Researcher: Which surface of the target, the archaeal RNA polymerase subunit Rpo4, does this nanobody cover?
Target: MIGKRVLSQEPVTLAEVKELTEAREKEGELTYEQTLTMDYCNKFAKLDKKKAEELIAEVEGLEKLSRRHAISLSDLLPSNADEIKLLFSKEHFVLSDEEISKLLDIVGKYKG
Starting binder: EVQLVESGGGLVQAGGSLRLSCVASGITGDSLMQAWYRQPPGNERDWVATIIGSLTEHADSVKGRFTVSRDNAKNTLYLQMNSLEPEDTATYYCWDGKYLIWGQGTLVTVSS

Predicted starting complex, target first:
């Protein structure tokens, strides 16, 4: 029990992973599994790192949400209320209609 | 420490079904993005399905036959595989995209 959760890594955006793996690829340092991770990020990351961090900063202004929630919003860029509800369906909180609308407004600035 | 362990692989006849499990340890319910990959003998490891919260995406080759799901209470990722075909023969790996860790794989063999 002690130690199992003390050294947990923090989650990262797909955009950040993409940038890190591309830098390591230029140096010839990717393992096979890291190459697979880079390939996933190239196919599925929706924002560059700068935009992802801007979105995260806006989302972290909301009282119920933390960095890991903002990271998920950055990676998914949900298009409607139902996707936001499904994304957070297993959290210990419930977002109000007003909070969901605010998230859609924030995310909408980065869809395009 | 964070670990992913797959199980549930084995030999199955074409047309049959299997359910794979991936138990995570050292990860809290805070990780919201996990995926399945598979590596056919002698080939590259390919993406199969991703789950983020309750949202799922599947590769075209498995849509309608495979379903990814997750039980947060058991910290377990599942892949339900129906209507199995010989080309589904592969080692199946789970992947956590936020902690960037892979499981060690479970072998599925589909005989004609």
């Amino acid at each position: 029990m002690i130690g199992k959760r003390v050294l947990s890594q923090e989650p990262v955006t797909l955009a950040e992973v993409k940038e890190l793996t591309e830098a390591r690829e230029k140096e010839g340092e990717l393992t096979y599994e890291q190459t697979l991770t880079m390939d996933y990020c190239n196919k599925f990351a929706k924002l560059d790192k700068k935009k992802a961090e801007e979105l995260i900063a806006e989302v972290e202004g909301l009282e119920k949400l933390s960095r890991r929630h903002a990271i998920s919003l950055s990676d998914l860029l949900p298009s409607n209320a139902d996707e936001i509800k499904l994304l957070f369906s297993k959290e210990h909180f419930v977002l109000s209609d007003e909070e969901i609308s605010k998230l859609l407004d924030i995310v909408g600035k980065y869809k395009g | 420490e964070v670990q992913l362990v797959e199980s549930g692989g084995g030999l199955v006849q074409a047309g049959g079904s299997l359910r794979l499990s991936c138990v995570a340890s050292g990860i809290t319910g805070d990780s919201l993005m996990q995926a399945w990959y598979r590596q056919p003998p002698g080939n590259e490891r390919d993406w199969v399905a991703t789950i983020i919260g309750s949202l799922t995406e599947h590769a075209d080759s498995v849509k309608g036959r495979f379903t990814v799901s997750r039980d947060n209470a058991k910290n377990t990722l599942y892949l339900q595989m129906n209507s199995l075909e010989p080309e589904d023969t592969a080692t199946y790996y789970c992947w956590d995209g936020k902690y960037l860790i892979w499981g060690q794989g479970t072998l599925v063999t589909v005989s004609s």

Modeller: A mostly helical face, including Tyr32, Leu36, Tyr40 and Leu86, plus loops around Pro11 and Lys90. Numbering is sequential along each chain, with no antibody scheme. All structures and effects here come from comparing computed models, and nothing is measured.

Researcher: The starting binder is our reference. Gain, loss or no change from tyrosine in place of its Ser54?

Modeller: A predicted loss. Serine in this CDR2 position hydrogen-bonds to the target's Ser89 and, backbone to backbone, to Leu86. Tyrosine packs against Leu86 and Lys90 but makes neither bond, which probably costs more than the ring adds.

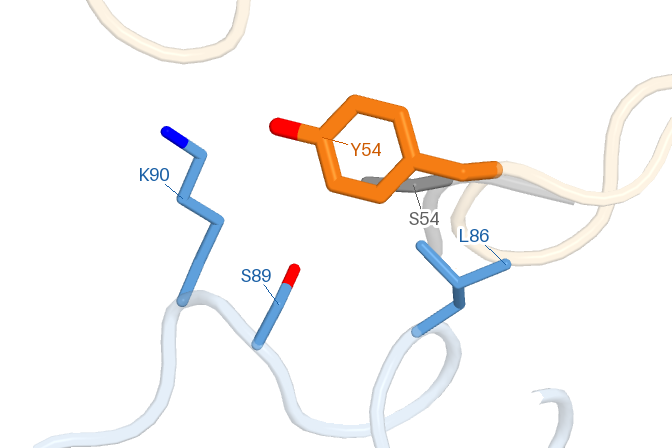
Tyrosine (orange) in place of Ser54 (gray), with the target's Leu86, Ser89 and Lys90 (blue). Dashes in these pictures mark polar contacts in a single prediction; the discussion ignores those that don't recur across predictions.

Researcher: Does it hurt or help the binder to have arginine in place of Gly53, histidine in place of Leu55 and tryptophan in place of Tyr99?

Modeller: It is predicted to hurt badly, leaving no reliable placement. Leu55 normally rests on the target's Leu76, Glu83 and Leu86, while the other two make only glancing contact. Crowding is plausible, but no single substitution can be blamed.

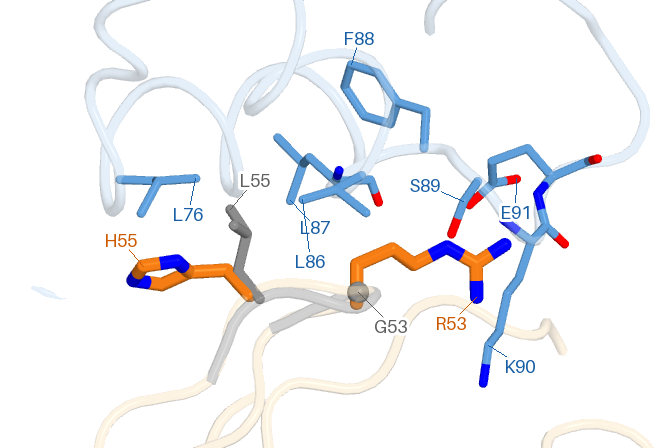
Arginine in place of Gly53 and histidine in place of Leu55, overlaid on the reference pose near target Leu76, Leu86 and Leu87.

Researcher: Does glutamine in place of Leu55 enhance affinity?

Modeller: No, predicted affinity is greatly diminished, and the binder finds no dependable pose. Glutamine's longer reach may fit poorly against the target's Leu76, Glu83 and Leu86.

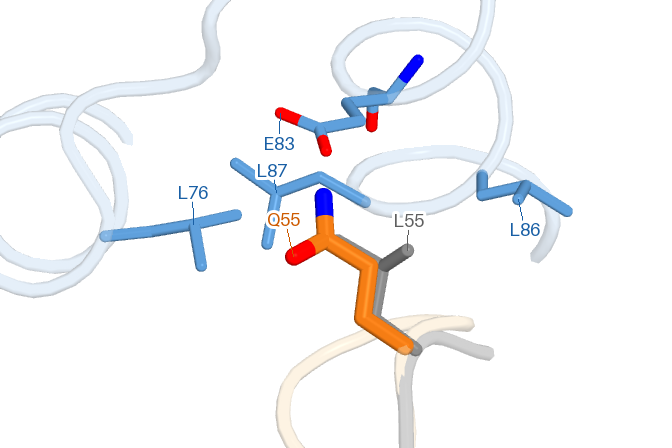
Glutamine in place of Leu55, overlaid on the reference pose beside target Leu76, Glu83 and Leu86.

Researcher: Can the mutant with alanine in place of Glu57 out-bind the reference?

Modeller: No, it falls short in the prediction. Neither residue keeps steady contact from this CDR2 position, so direct contacts offer no explanation. Elsewhere, the binder's Arg70 loses its backbone hydrogen bond to the target's Lys90.

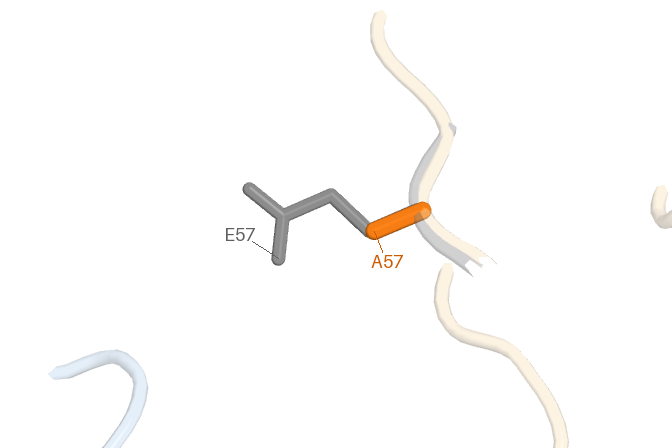
Alanine in place of Glu57, with the old binder overlaid on the new pose and no target residue close enough to draw.

Researcher: Does glutamine in place of Ser54 do anything to binding?

Modeller: Not really, it's predicted to be neutral. It gives up the bond to the target's Ser89 but packs against Lys90. Unlike tyrosine, it keeps the backbone bond to Leu86, which suggests that bond matters more.

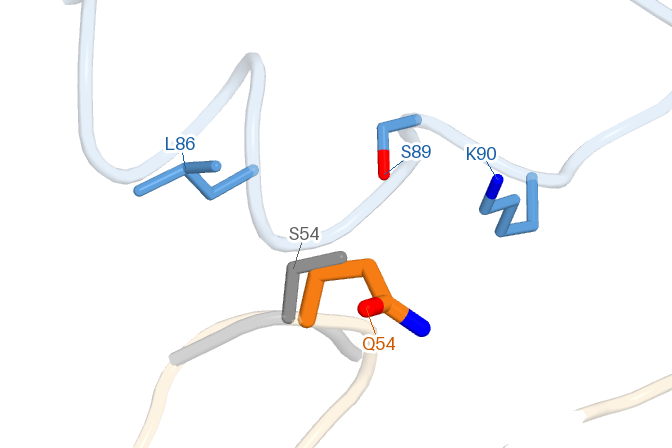
Glutamine in place of Ser54, beside target Leu86, Ser89 and Lys90.

Researcher: Gain, loss or no change from glycine in place of Asp30, serine in place of Leu32 and asparagine in place of Leu55?

Modeller: A computed loss, and the binder shifts. Its position 30, in CDR1, loses a backbone bond to the target's Arg68, and position 55 loses steady contact, although the new serine meets the target's Leu76. Their separate effects are unresolved.

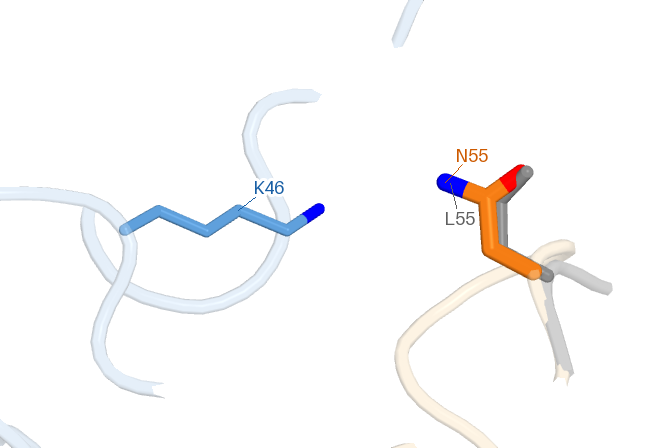
Asparagine in place of Leu55, near target Lys46, with the old binder overlaid on the new pose.

Researcher: Does asparagine in place of Leu55, alone, hurt or help?

Modeller: It helps in the model, and becomes the reference. Asparagine keeps leucine's packing on the target's Leu76, Glu83 and Leu86 and adds a hydrogen bond to the Glu83 backbone. One carbon shorter than glutamine, it seems to offer an amide at the right distance. The previous loss therefore probably involved the accompanying substitutions.

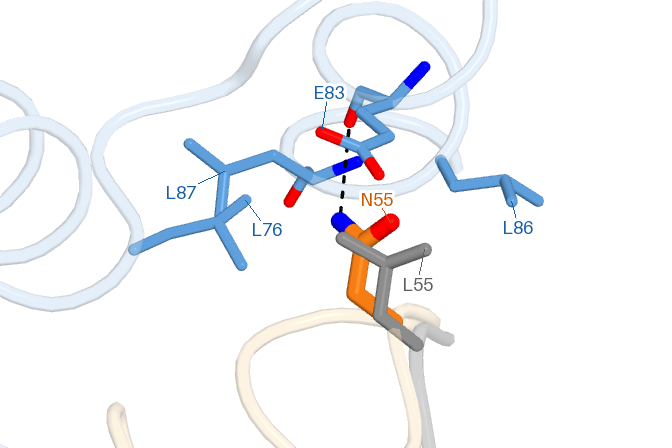
Asparagine in place of Leu55, among target Leu76, Glu83, Leu86 and Leu87.

Researcher: Is affinity enhanced with asparagine in place of Lys98?

Modeller: Yes, predicted affinity rises, and the reference now carries both asparagines. In CDR3, lysine forms a salt bridge with the target's Asp75 and bonds to the Val12 backbone. Asparagine hydrogen-bonds to both, still packs on Pro11, and adds a backbone-to-backbone bond with Val12. The shorter side chain may let the loops pair more closely.

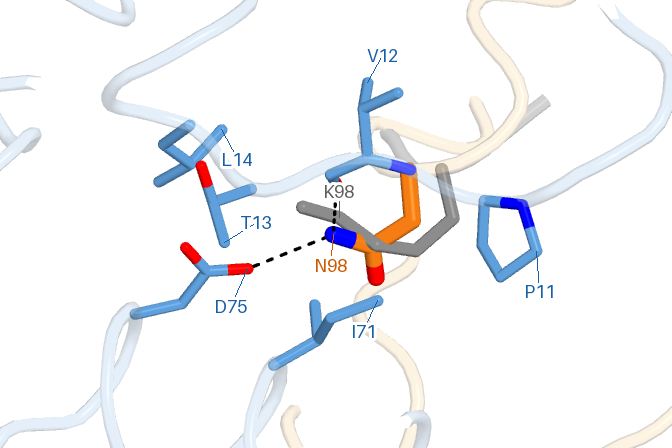
Asparagine in place of Lys98, with target Pro11, Val12 and Asp75.

Researcher: Can arginine in place of Asn55, arginine in place of Asn98 and methionine in place of Leu100 out-bind that reference?

Modeller: No, the mutant is predicted to fall far short, in a shifted pose. The binder's Arg55 lands near the target's like-charged Lys46, and its Arg98 finds Arg5 and Ser72 but loses Val12 and Asp75. Methionine keeps leucine's contact with the target's Val17. Losing the asparagines' bonds is a likely cause, though not isolated.

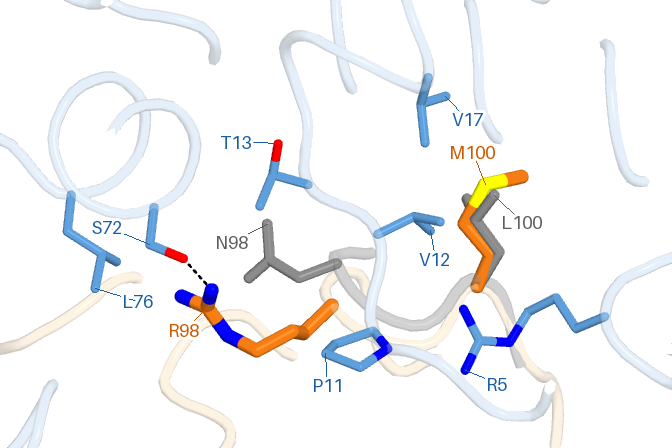
Arginine in place of Asn98 and methionine in place of Leu100, near target Arg5, Pro11 and Val17, with the old binder overlaid on the new pose.

Researcher: Does aspartate in place of Ser31 affect binding at all?

Modeller: Yes, it weakens predicted binding. Serine here hydrogen-bonds to the target's Glu91. Aspartate gains a salt bridge with the target's Arg68 but puts negative charge beside Glu91, apparently a poor trade.

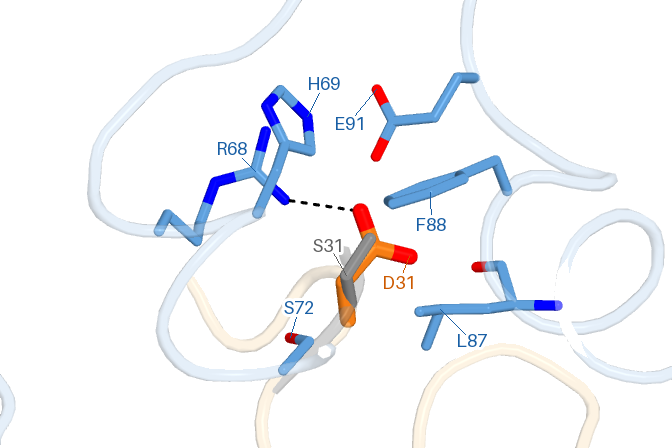
Aspartate in place of Ser31, with target Arg68, Ser72 and Glu91.

Researcher: Gain, loss or no change from tyrosine in place of Asp30?

Modeller: A large predicted loss, with no trustworthy pose. The aspartate sits near the target's like-charged Glu91, so removing it looks favorable, and the contacts don't explain the result.

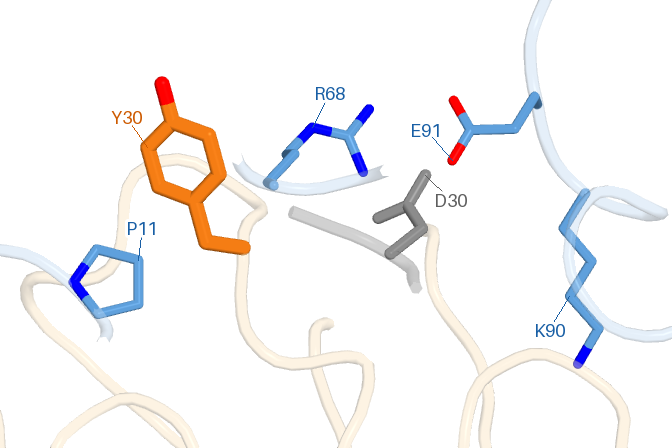
Tyrosine in place of Asp30, overlaid on the reference pose near target Arg68, Lys90 and Glu91.

Researcher: Does glycine in place of Asp30 hurt or help?

Modeller: It hurts severely in the prediction, again without a settled pose. Bulk alone therefore can't account for both losses. In this reference, aspartate may help shape CDR1.

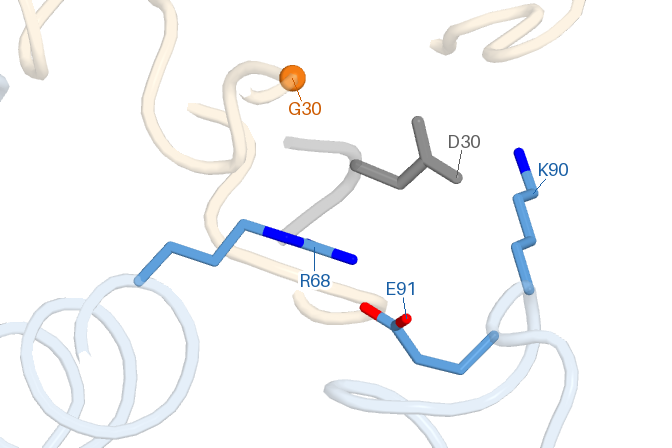
Glycine in place of Asp30, overlaid on the reference pose near target Arg68, Lys90 and Glu91.

Researcher: Is affinity enhanced with tyrosine in place of Asp30, arginine in place of Ser31 and arginine in place of Leu32?

Modeller: No, computed affinity is sharply diminished, and placement is uncertain. The serine that bonds to the target's Ser72 and Glu91 is gone, as is the leucine against Pro11. Tyrosine alone is already this disruptive, so we learn little about the arginines.

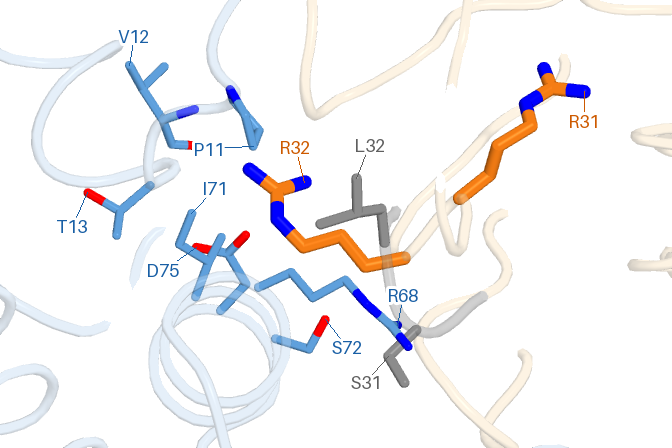
Arginine in place of both Ser31 and Leu32, overlaid on the reference pose near target Pro11, Arg68 and Asp75.

Researcher: Can aspartate in place of Ser54, valine in place of Gly97 and methionine in place of Leu100 out-bind the reference?

Modeller: Yes, it is predicted to, and all three carry forward. Aspartate keeps serine's bonds to the target's Leu86 and Ser89 and adds a salt bridge with Lys90. Valine, like glycine, only grazes the target's Leu14 and Val17, and methionine takes over the packing on Val17. The salt bridge is an appealing explanation, but no mutant isolates it.

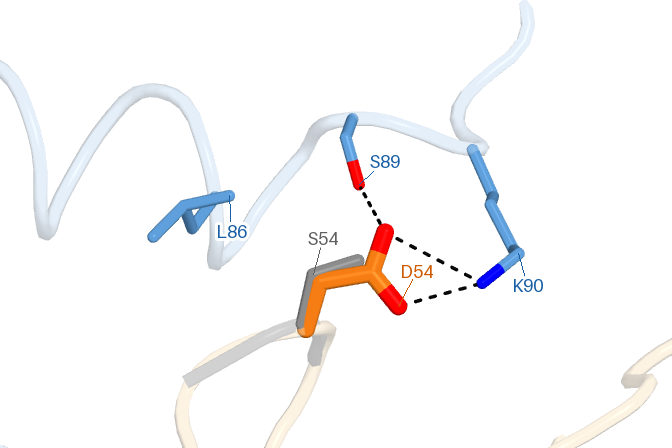
Aspartate in place of Ser54, with target Leu86, Ser89 and Lys90.

Researcher: In this new reference, does asparagine in place of Asp30 do anything?

Modeller: Not really, the prediction is neutral. Both residues just brush the target's Arg68, so the charge seems dispensable here.

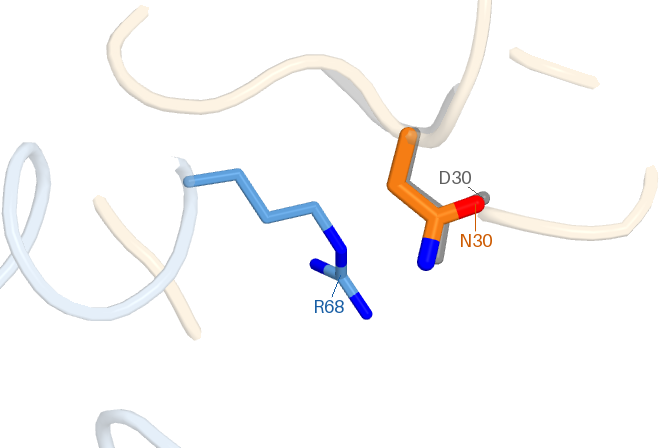
Asparagine in place of Asp30, beside target Arg68.

Researcher: Gain, loss or no change from glycine in place of Asp30 now?

Modeller: Essentially no predicted change. The binder's Gly29 and Gly30 make backbone bonds to the target's Arg68. This substitution is very damaging in the previous reference, so perhaps a firmer hold elsewhere lets CDR1 tolerate it.

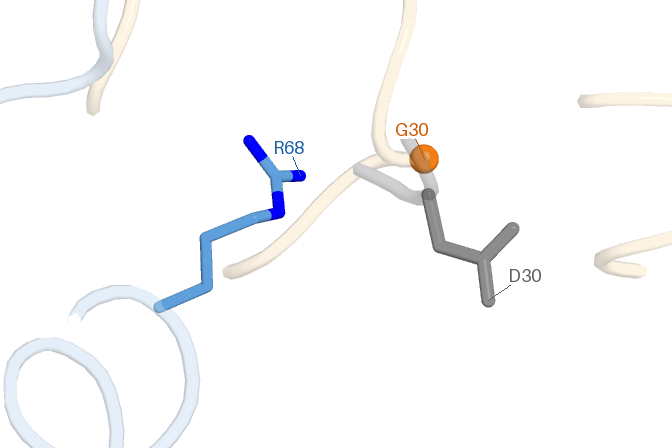
Glycine in place of Asp30, beside target Arg68.

Researcher: Does histidine in place of Tyr99 hurt or help?

Modeller: Neither, by the prediction, so tyrosine stays. It packs on the target's Gln9, Glu10 and Pro11. Histidine loses Glu10 but bonds to the Gln9 backbone, apparently an even exchange.

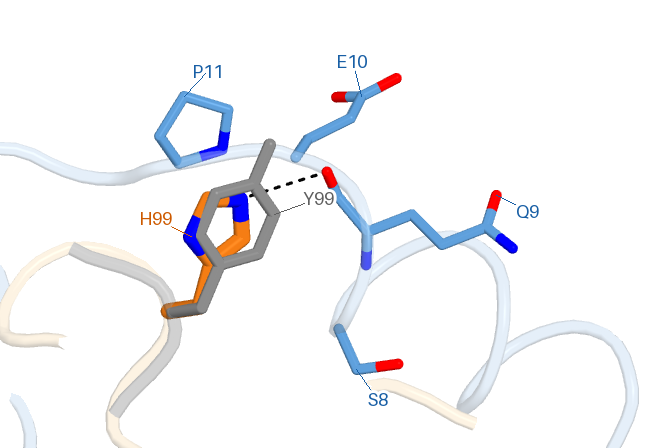
Histidine in place of Tyr99, with target Gln9, Glu10 and Pro11.

Researcher: Which design is best overall?

Modeller: The reference carrying Asp54, Asn55, Val97, Asn98 and Met100, which is predicted to bind far better than the start, with a confidently modelled interface.
Final binder: EVQLVESGGGLVQAGGSLRLSCVASGITGDSLMQAWYRQPPGNERDWVATIIGDNTEHADSVKGRFTVSRDNAKNTLYLQMNSLEPEDTATYYCWDVNYMIWGQGTLVTVSS

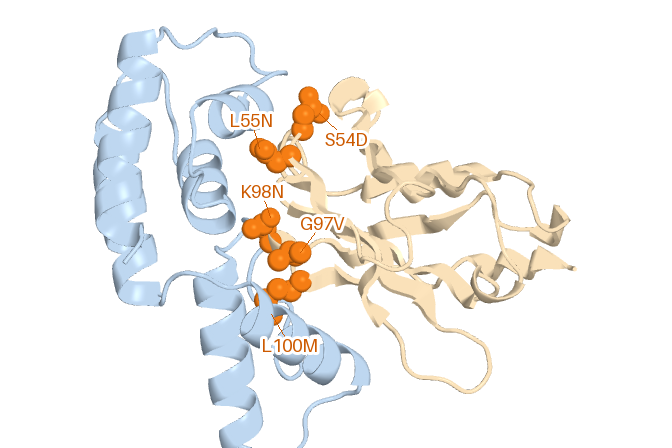
The final complex, with the target pale blue, the binder pale orange and the changed side chains as orange spheres.

Researcher: What does this target want from a binder?

Modeller: The predicted core, never varied here, sets the binder's Met33, Tyr37, Trp47 and Trp95 against the target's Tyr40, and its Arg45 and Trp102 against Glu33 and Leu36.

Around it, the predictions favor short polar side chains that reach target backbone: asparagine at binder position 55 for Glu83, and at 98 for Val12 and the Asp75 side chain. Position 54 should keep its backbone bond to the target's Leu86, with aspartate a promising partner for Lys90. Leucine or methionine at binder position 100 covers the target's Val17, and tyrosine or histidine at 99 covers Pro11.

In the binder, the predictions disfavor tyrosine at 54, glutamine at 55, aspartate at 31, alanine at 57, and the tested combinations that introduce arginine. Position 30 calls for caution, because its tolerance depends on the rest of the design.